# Nanobody variants against bleomycin resistance protein

Target, bleomycin resistance protein: MPKLGAVTPILRIFDVAKAHEFYLGFLGFEVRFQHRFDDNAPLYTGIARDGCELHLSEHHGDGSPGSHVRVEVADIAALHRELTAKKYRYARPGLEETPWGTREVTVDDPFGNRLTFSESTPAG

Starting nanobody, numbered sequentially along the chain: EVQLVESGGGLVQPGRSLTLSCAASGFTSPPVSMGWYRQAPGKQRELVAAILLRHTYYADSVKGRFTISRDNAKNSIYLQMNSLRPEDTALYYCAAQGYYDLEPYWGQGTQVTVSS

Computed backbone of the complex, before any changes:
């Protein structure tokens, strides 16, 4: 019986320095691998934080801007405090409680991609 | 341990064809990319052809003459080199980028010599 496993979203980026500032500096991801065919070729890079793996691609056709990914988080309040303390100059995300029973932090990267970090509200 | 083993190099006359093969082993999952690079004496290593997921790239000097292909079942790539020219003479390296490694892996190379 086939079983599907973890998902690795591929997010389109257009500027490596801005992507590193956002994903590595702000969101705390670390690089797993980087690939260019040569020094001037588009970057394809794998990044991860804990169990969350993403790929970022400068390649045309790997995705469109406007992708939205949701990431489950243990201790969303601690994540919110971490992100607020970093004082990323383009965002100060809020911690929101949803009508469907989650608390969430939503951030937008410089390229139109959106990440929603979410934790279910166990007490109701 | 990760290993890349190239084969298929040799001496051929101009205008003839060769097929290079590269077999990859030791990866826990298929590499994110594999490709062929070449280095002639006294020159920098240069991209010849590569596959990154669904993207295929060729150096301008080989477009229309060389074709890269990948056989995921054998974890191998191939370079079909047609209409070979003396300028294609070089040591041809296979390279692969893994998902869990910062640096690519390189093979030891296979020599292609095009001369009469």
């Amino acid at each position: 019986m086939p079983k599907l496993g973890a998902v690795t979203p591929i997010l389109r980026i257009f500027d490596v320095a801005k992507a590193h500032e956002f994903y590595l500096g702000f969101l705390g991801f670390e690089v797993r691998f980087q690939h260019r065919f040569d020094d001037n070729a588009p970057l394809y890079t794998g990044i991860a934080r804990d169990g969350c793996e993403l790929h970022l691609s400068e390649h045309h056709g790997d995705g469109s801007p406007g992708s939205h990914v949701r990431v489950e988080v243990a201790d969303i309040a601690a994540l919110h405090r971490e992100l607020t303390a970093k004082k990323y100059r383009y965002a100060r995300p809020g911690l929101e409680e949803t009508p469907w029973g989650t608390r969430e932090v939503t951030v937008d990267d410089p390229f139109g991609n959106r990440l929603t970090f979410s934790e279910s509200t166990p007490a109701g | 341990e990760v290993q890349l083993v190239e084969s298929g190099g040799g001496l051929v006359q101009p205008g003839r064809s060769l097929t290079l093969s590269c077999a990859a082993s030791g990866f826990t999952s298929p590499p994110v990319s594999m490709g062929w690079y070449r280095q002639a004496p006294g020159k920098q290593r240069e991209l010849v052809a590569a596959i990154l997921l669904r993207h295929t790239y060729y150096a301008d000097s080989v477009k229309g003459r060389f074709t890269i292909s990948r056989d995921n079942a054998k974890n191998s790539i191939y370079l079909q080199m047609n209409s070979l020219r003396p300028e294609d003479t070089a040591l041809y390296y296979c390279a692969a980028q893994g998902y869990y490694d910062l640096e690519p892996y390189w093979g030891q190379g296979t020599q292609v010599t095009v001369s009469s």

All structures and outcomes described here were predicted by computation, and none was measured in an experiment.

1. V32I/S33Y, in CDR1, ranked lower than the starting design. Binder Val32 had rested against target Phe33 and Tyr44, while Ser33 had hydrogen-bonded to target His35. The variant could not be placed reliably. Larger side chains may have crowded this patch, but neither mutation was tested alone.

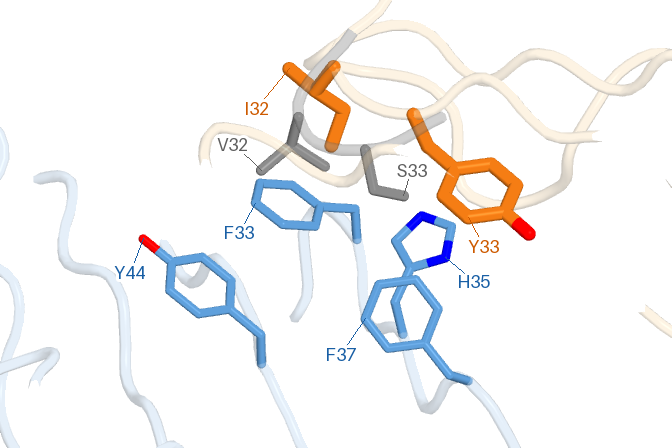
V32I/S33Y, with old side chains in gray, new ones in orange, and target Phe33, His35, Phe37 and Tyr44 in blue. Each close-up shows one of several predicted models, with close polar atoms joined by dashes; the text goes by what most predictions agree on, which may be fewer bonds.

2. Q97H, in CDR3, gave a poorer predicted binder than the start. Binder Gln97 had lain against target Phe33 and His35. No dependable pose emerged with histidine, whose rigid ring perhaps fitted beside these aromatics less easily than a flexible amide chain.

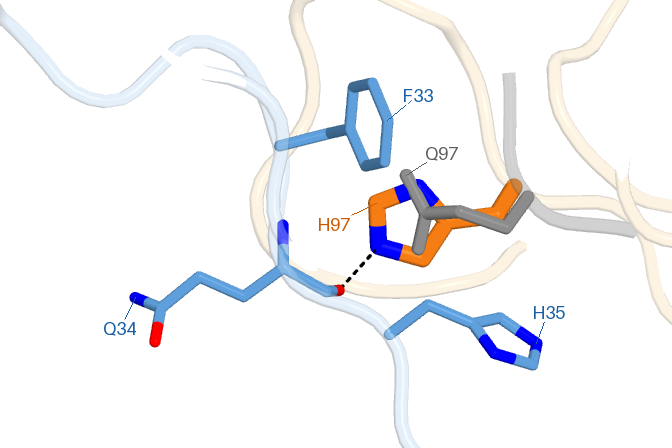
Q97H beside target Phe33, Gln34 and His35.

3. Y99R, in CDR3, ranked higher and became the running best. Binder Tyr99 had contacted target Phe33 and His55, whereas arginine made a salt bridge with target Glu53 and a hydrogen bond to Thr8. Elsewhere, binder Arg54 gained a salt bridge with target Asp62, and binder His55 met target Phe37. Binder Tyr37 lost its hydrogen bond to the target Phe37 backbone, and binder Tyr57 parted from target His59. The new charge pairs may have outweighed those losses.

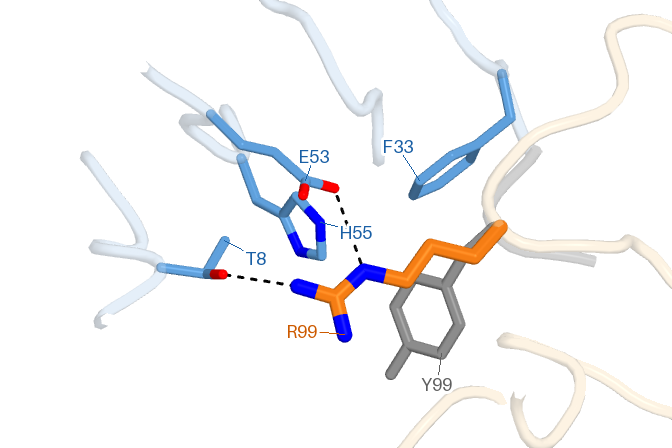
Y99R with target Thr8, Phe33, Glu53 and His55.

4. R99E ranked far lower than the running best. It removed the arginine that had engaged target Thr8 and Glu53, and the resulting pose was uncertain. A negative charge near Glu53 would plausibly be repelled.

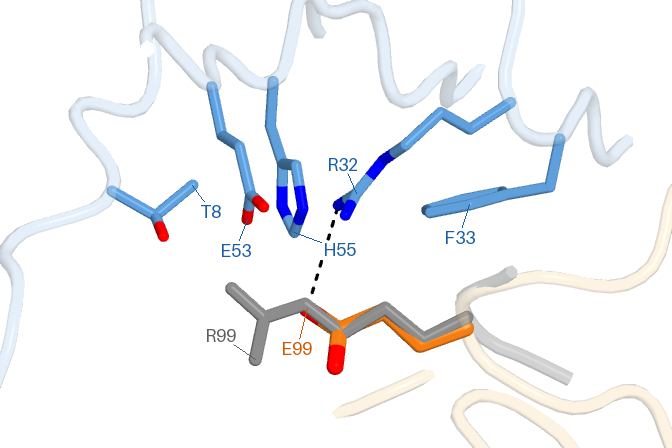
R99E with target Thr8, Arg32, Phe33, Glu53 and His55.

5. With R54L, in CDR2, the design was a poorer predicted binder. Binder Arg54 had paired with target Asp62 and hydrogen-bonded to the backbone of target Gly61. Leucine can do neither and found no lasting contact, which probably explained the drop.

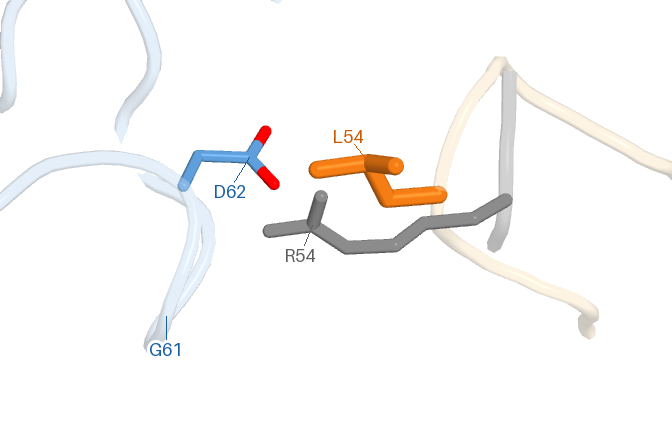
R54L near target Gly61 and Asp62.

6. V32P/D101R, spanning CDR1 and CDR3, ranked far lower. Binder Val32 had sat against target Phe33 and Tyr44, while Asp101 had only grazed target Arg32 and Phe33. The variant had no trustworthy placement. Proline might have distorted CDR1, or the new arginine might have been repelled by target Arg32.

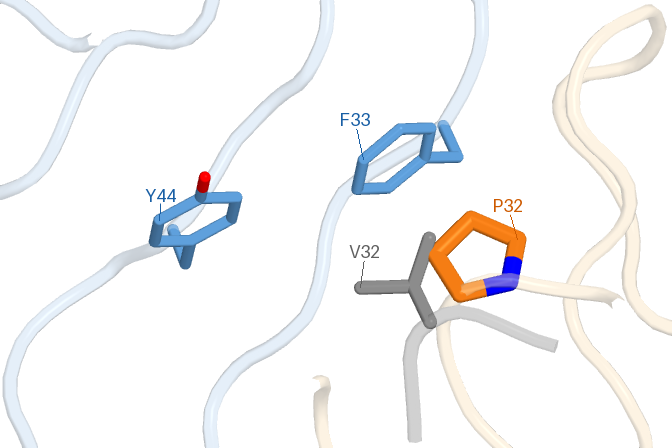
V32P beside target Phe33 and Tyr44.

7. Y57K, in CDR2, produced a far better predicted binder and was carried forward with Y99R. Like tyrosine, lysine lay against target Phe37, but it also formed a salt bridge with target Asp38. The binder's framework Tyr37 regained its hydrogen bond to the Phe37 backbone. Lysine seemed to suit this loop by offering a hydrocarbon stem to the ring and a positive tip to the acid.

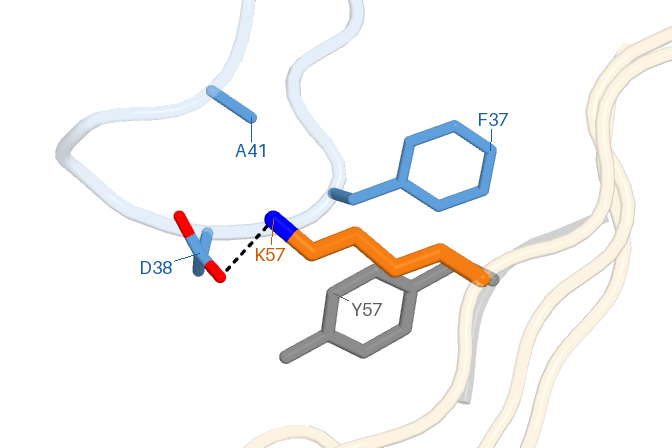
Y57K with target Phe37, Asp38 and Ala41.

8. V32I/S33Y, now applied to the new running best, ranked far lower. Beforehand, binder Val32 had touched target Phe33, and Ser33 had still hydrogen-bonded to target His35. As in the first round, no reliable pose was found, suggesting that the changes elsewhere had not made room for this bulkier pair.

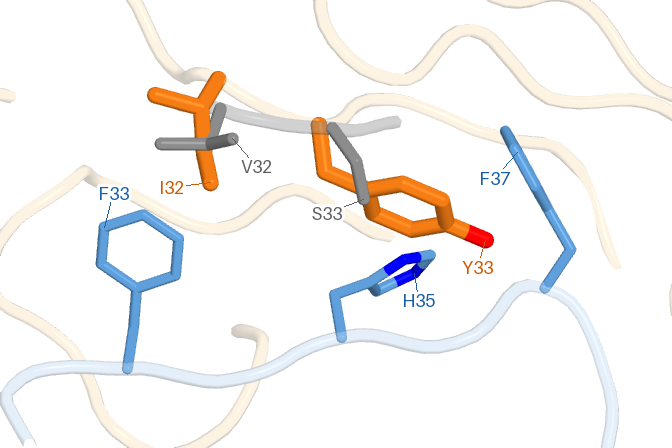
V32I/S33Y beside target Phe33, His35 and Phe37.

9. K57E ranked lower than the running best. Glutamate kept the contact with target Phe37 but lost the salt bridge to Asp38, while binder Asp101 gained a backbone-to-backbone hydrogen bond with target Arg32. Since the packing survived, the result pointed to a benefit from positive charge at binder position 57.

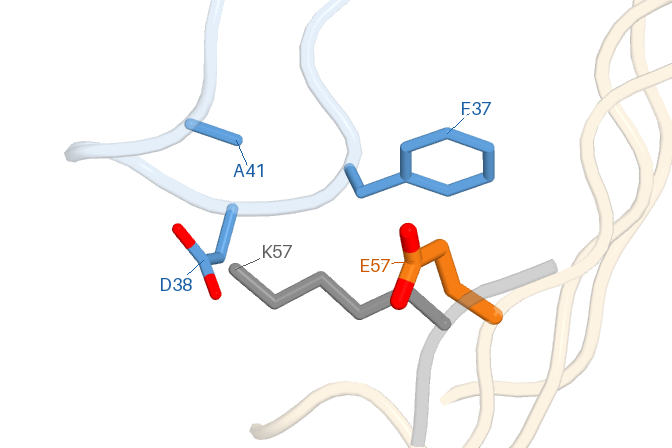
K57E with target Phe37, Asp38 and Ala41.

10. R99H left the ranking about the same and was not kept. Histidine merely brushed target Arg32 and Phe33, giving up arginine's bonds to Thr8 and Glu53, and binder Leu102 lost contact with target Arg32. Those bonds therefore appeared less important, at least in this background, than round 3 had suggested.

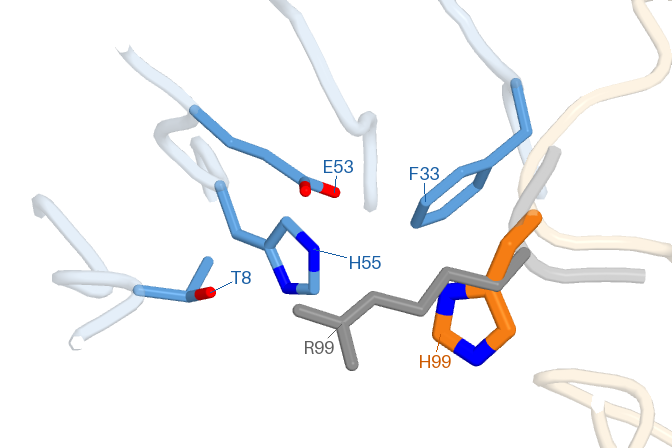
R99H with target Thr8, Phe33, Glu53 and His55.

11. The CDR2 pair A50I/L52S made a far poorer predicted binder. Binder Ala50 had touched target Phe37, and Leu52 had nestled among target His35, Phe37, Tyr44 and His59. The variant's position on the target was unresolved. Serine probably left that aromatic cluster underfilled, and isoleucine may have crowded Phe37, but their effects could not be separated.

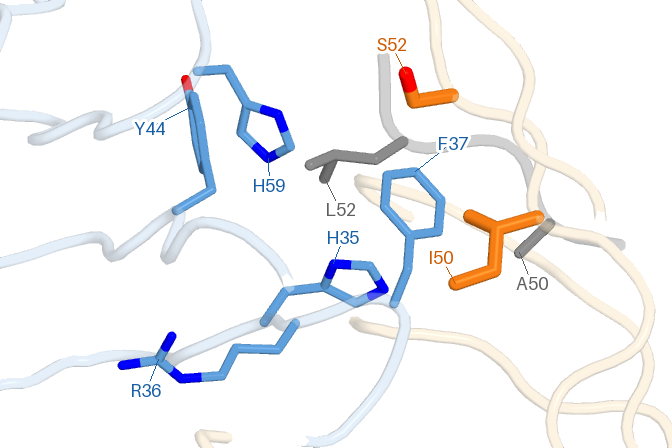
A50I/L52S, overlaid on the earlier design's pose, with target His35, Arg36, Phe37, Tyr44 and His59.

12. Q97R ranked far lower. Binder Gln97 had been in contact with target Phe33 and His35, and arginine, like histidine before it, yielded no convincing pose. A long, charged side chain may have been hard to accommodate against these rings.

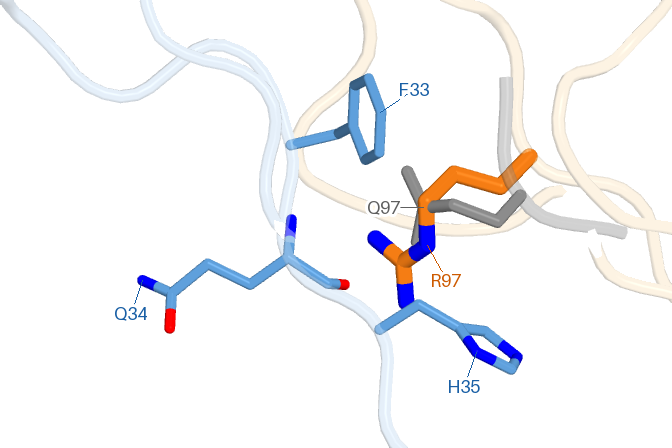
Q97R beside target Phe33, Gln34 and His35.

13. Y100R, in CDR3, ranked about level with the running best and was not retained. Binder Tyr100 had only skimmed target Arg32 and Glu53. Arginine lay against Arg32, bringing like charges together. Binder Asp101 gained a backbone hydrogen bond with that residue, Leu102 lost contact with it, and Arg99 lost its bond to target Thr8. Gains and losses may have cancelled.

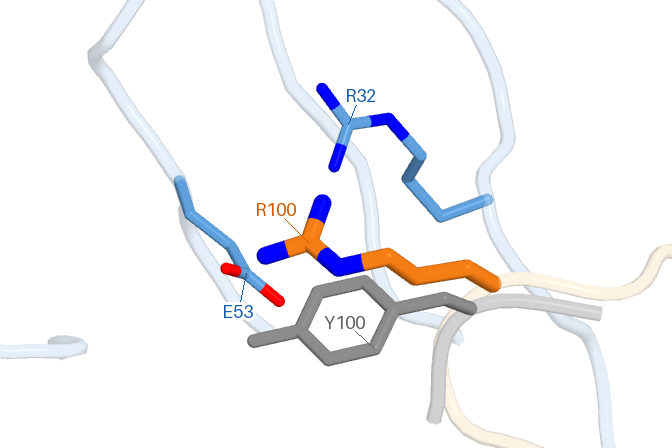
Y100R near target Arg32 and Glu53.

14. With V32Y/Q97L, the design ranked far lower. Binder Tyr32 kept valine's contact with target Phe33 and added target His55, while Leu97 touched target Phe33 and His35 as glutamine had. These local contacts did not explain the fall. Elsewhere, binder Leu52 lost target His59 and Arg99 lost its bonds to target Thr8 and Glu53, so the pair may have shifted the overall fit.

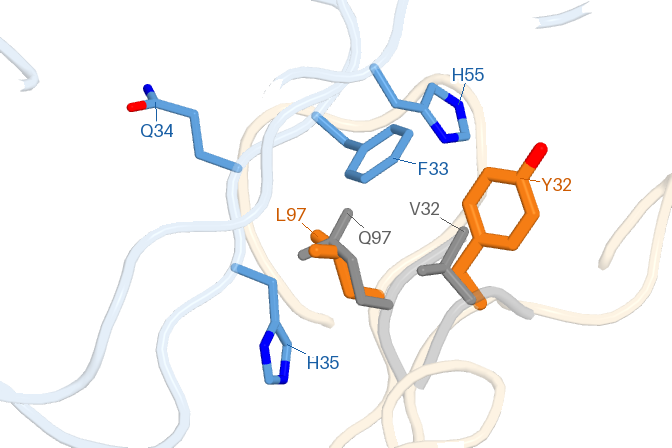
V32Y/Q97L with target Phe33, Gln34, His35 and His55.

15. L53F/Y100N, in CDR2 and CDR3, ranked higher, and both mutations entered the running best. Binder Phe53 kept leucine's contact with target Tyr44 and also reached target His55. Asn100, like the tyrosine it replaced, scarcely met target Arg32. Binder Asp101 gained the backbone hydrogen bond with Arg32, while binder Leu52, Arg99 and Leu102 lost their links to target His59, Thr8 and Arg32, respectively. Broader aromatic packing was a plausible cause, although neither mutation was isolated.

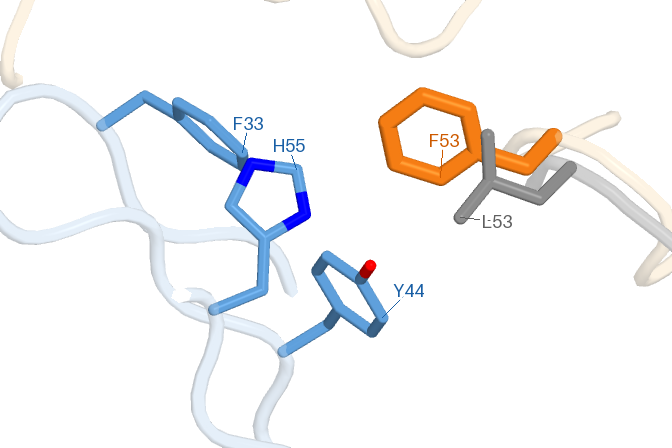
L53F beside target Phe33, Tyr44 and His55.

16. K57W/R99L was a far poorer predicted binder than the running best. Tryptophan stayed against target Phe37 but could not pair with Asp38. Binder Arg99 had by now only grazed target Arg32 and Phe33, and leucine settled against Phe33. Binder Leu47 gained contact with target Phe37, but Tyr37 lost its hydrogen bond there and Phe53 left target His55. Losing the Asp38 salt bridge probably contributed, in line with round 9, though R99L may also have played a part.

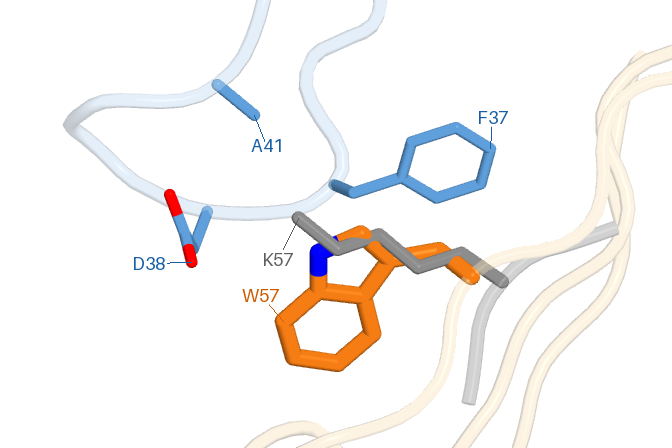
K57W with target Phe37, Asp38 and Ala41.

The best design overall came from round 15 and carried L53F/Y57K/Y99R/Y100N. It ranked far higher than the start, and its interface was predicted with moderate confidence.

Final sequence: EVQLVESGGGLVQPGRSLTLSCAASGFTSPPVSMGWYRQAPGKQRELVAAILFRHTKYADSVKGRFTISRDNAKNSIYLQMNSLRPEDTALYYCAAQGRNDLEPYWGQGTQVTVSS

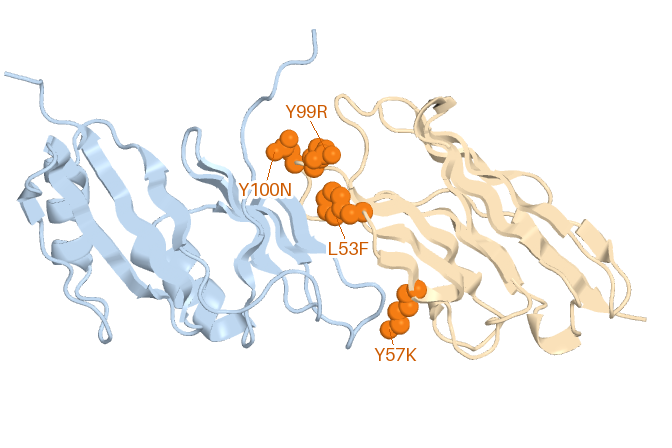
The final complex, with the target in pale blue, the binder in pale orange and side chains that differ from the start as orange spheres.

The predictions favored a binder that covered the target's aromatic patch of Phe33, His35, Phe37 and Tyr44. Binder Val32, Ala50 and Leu52 supplied aliphatic packing, Phe53 added a ring, and Ser33 and Gln97 supplied neutral polar side chains. Binder Tyr37 and Asp101 hydrogen-bonded to the target backbone, and Leu102 covered target Val31. At the target's acidic loops, the predictions favored positive binder residues: lysine at 57 for Asp38, and arginine at 54, although its pairing with Asp62 was not among the final contacts. Binder His55 provided a hydrogen bond to that aspartate.

Binder positions 99 and 100 were more tolerant, with histidine matching arginine at 99 and arginine matching tyrosine at 100. The predictions argued against glutamate at 57 or 99, leucine at 54, and histidine or arginine at 97. On the evidence of paired mutations only, they also disfavored extra bulk at 32, 33 or 50, proline at 32, and a small polar residue in place of Leu52.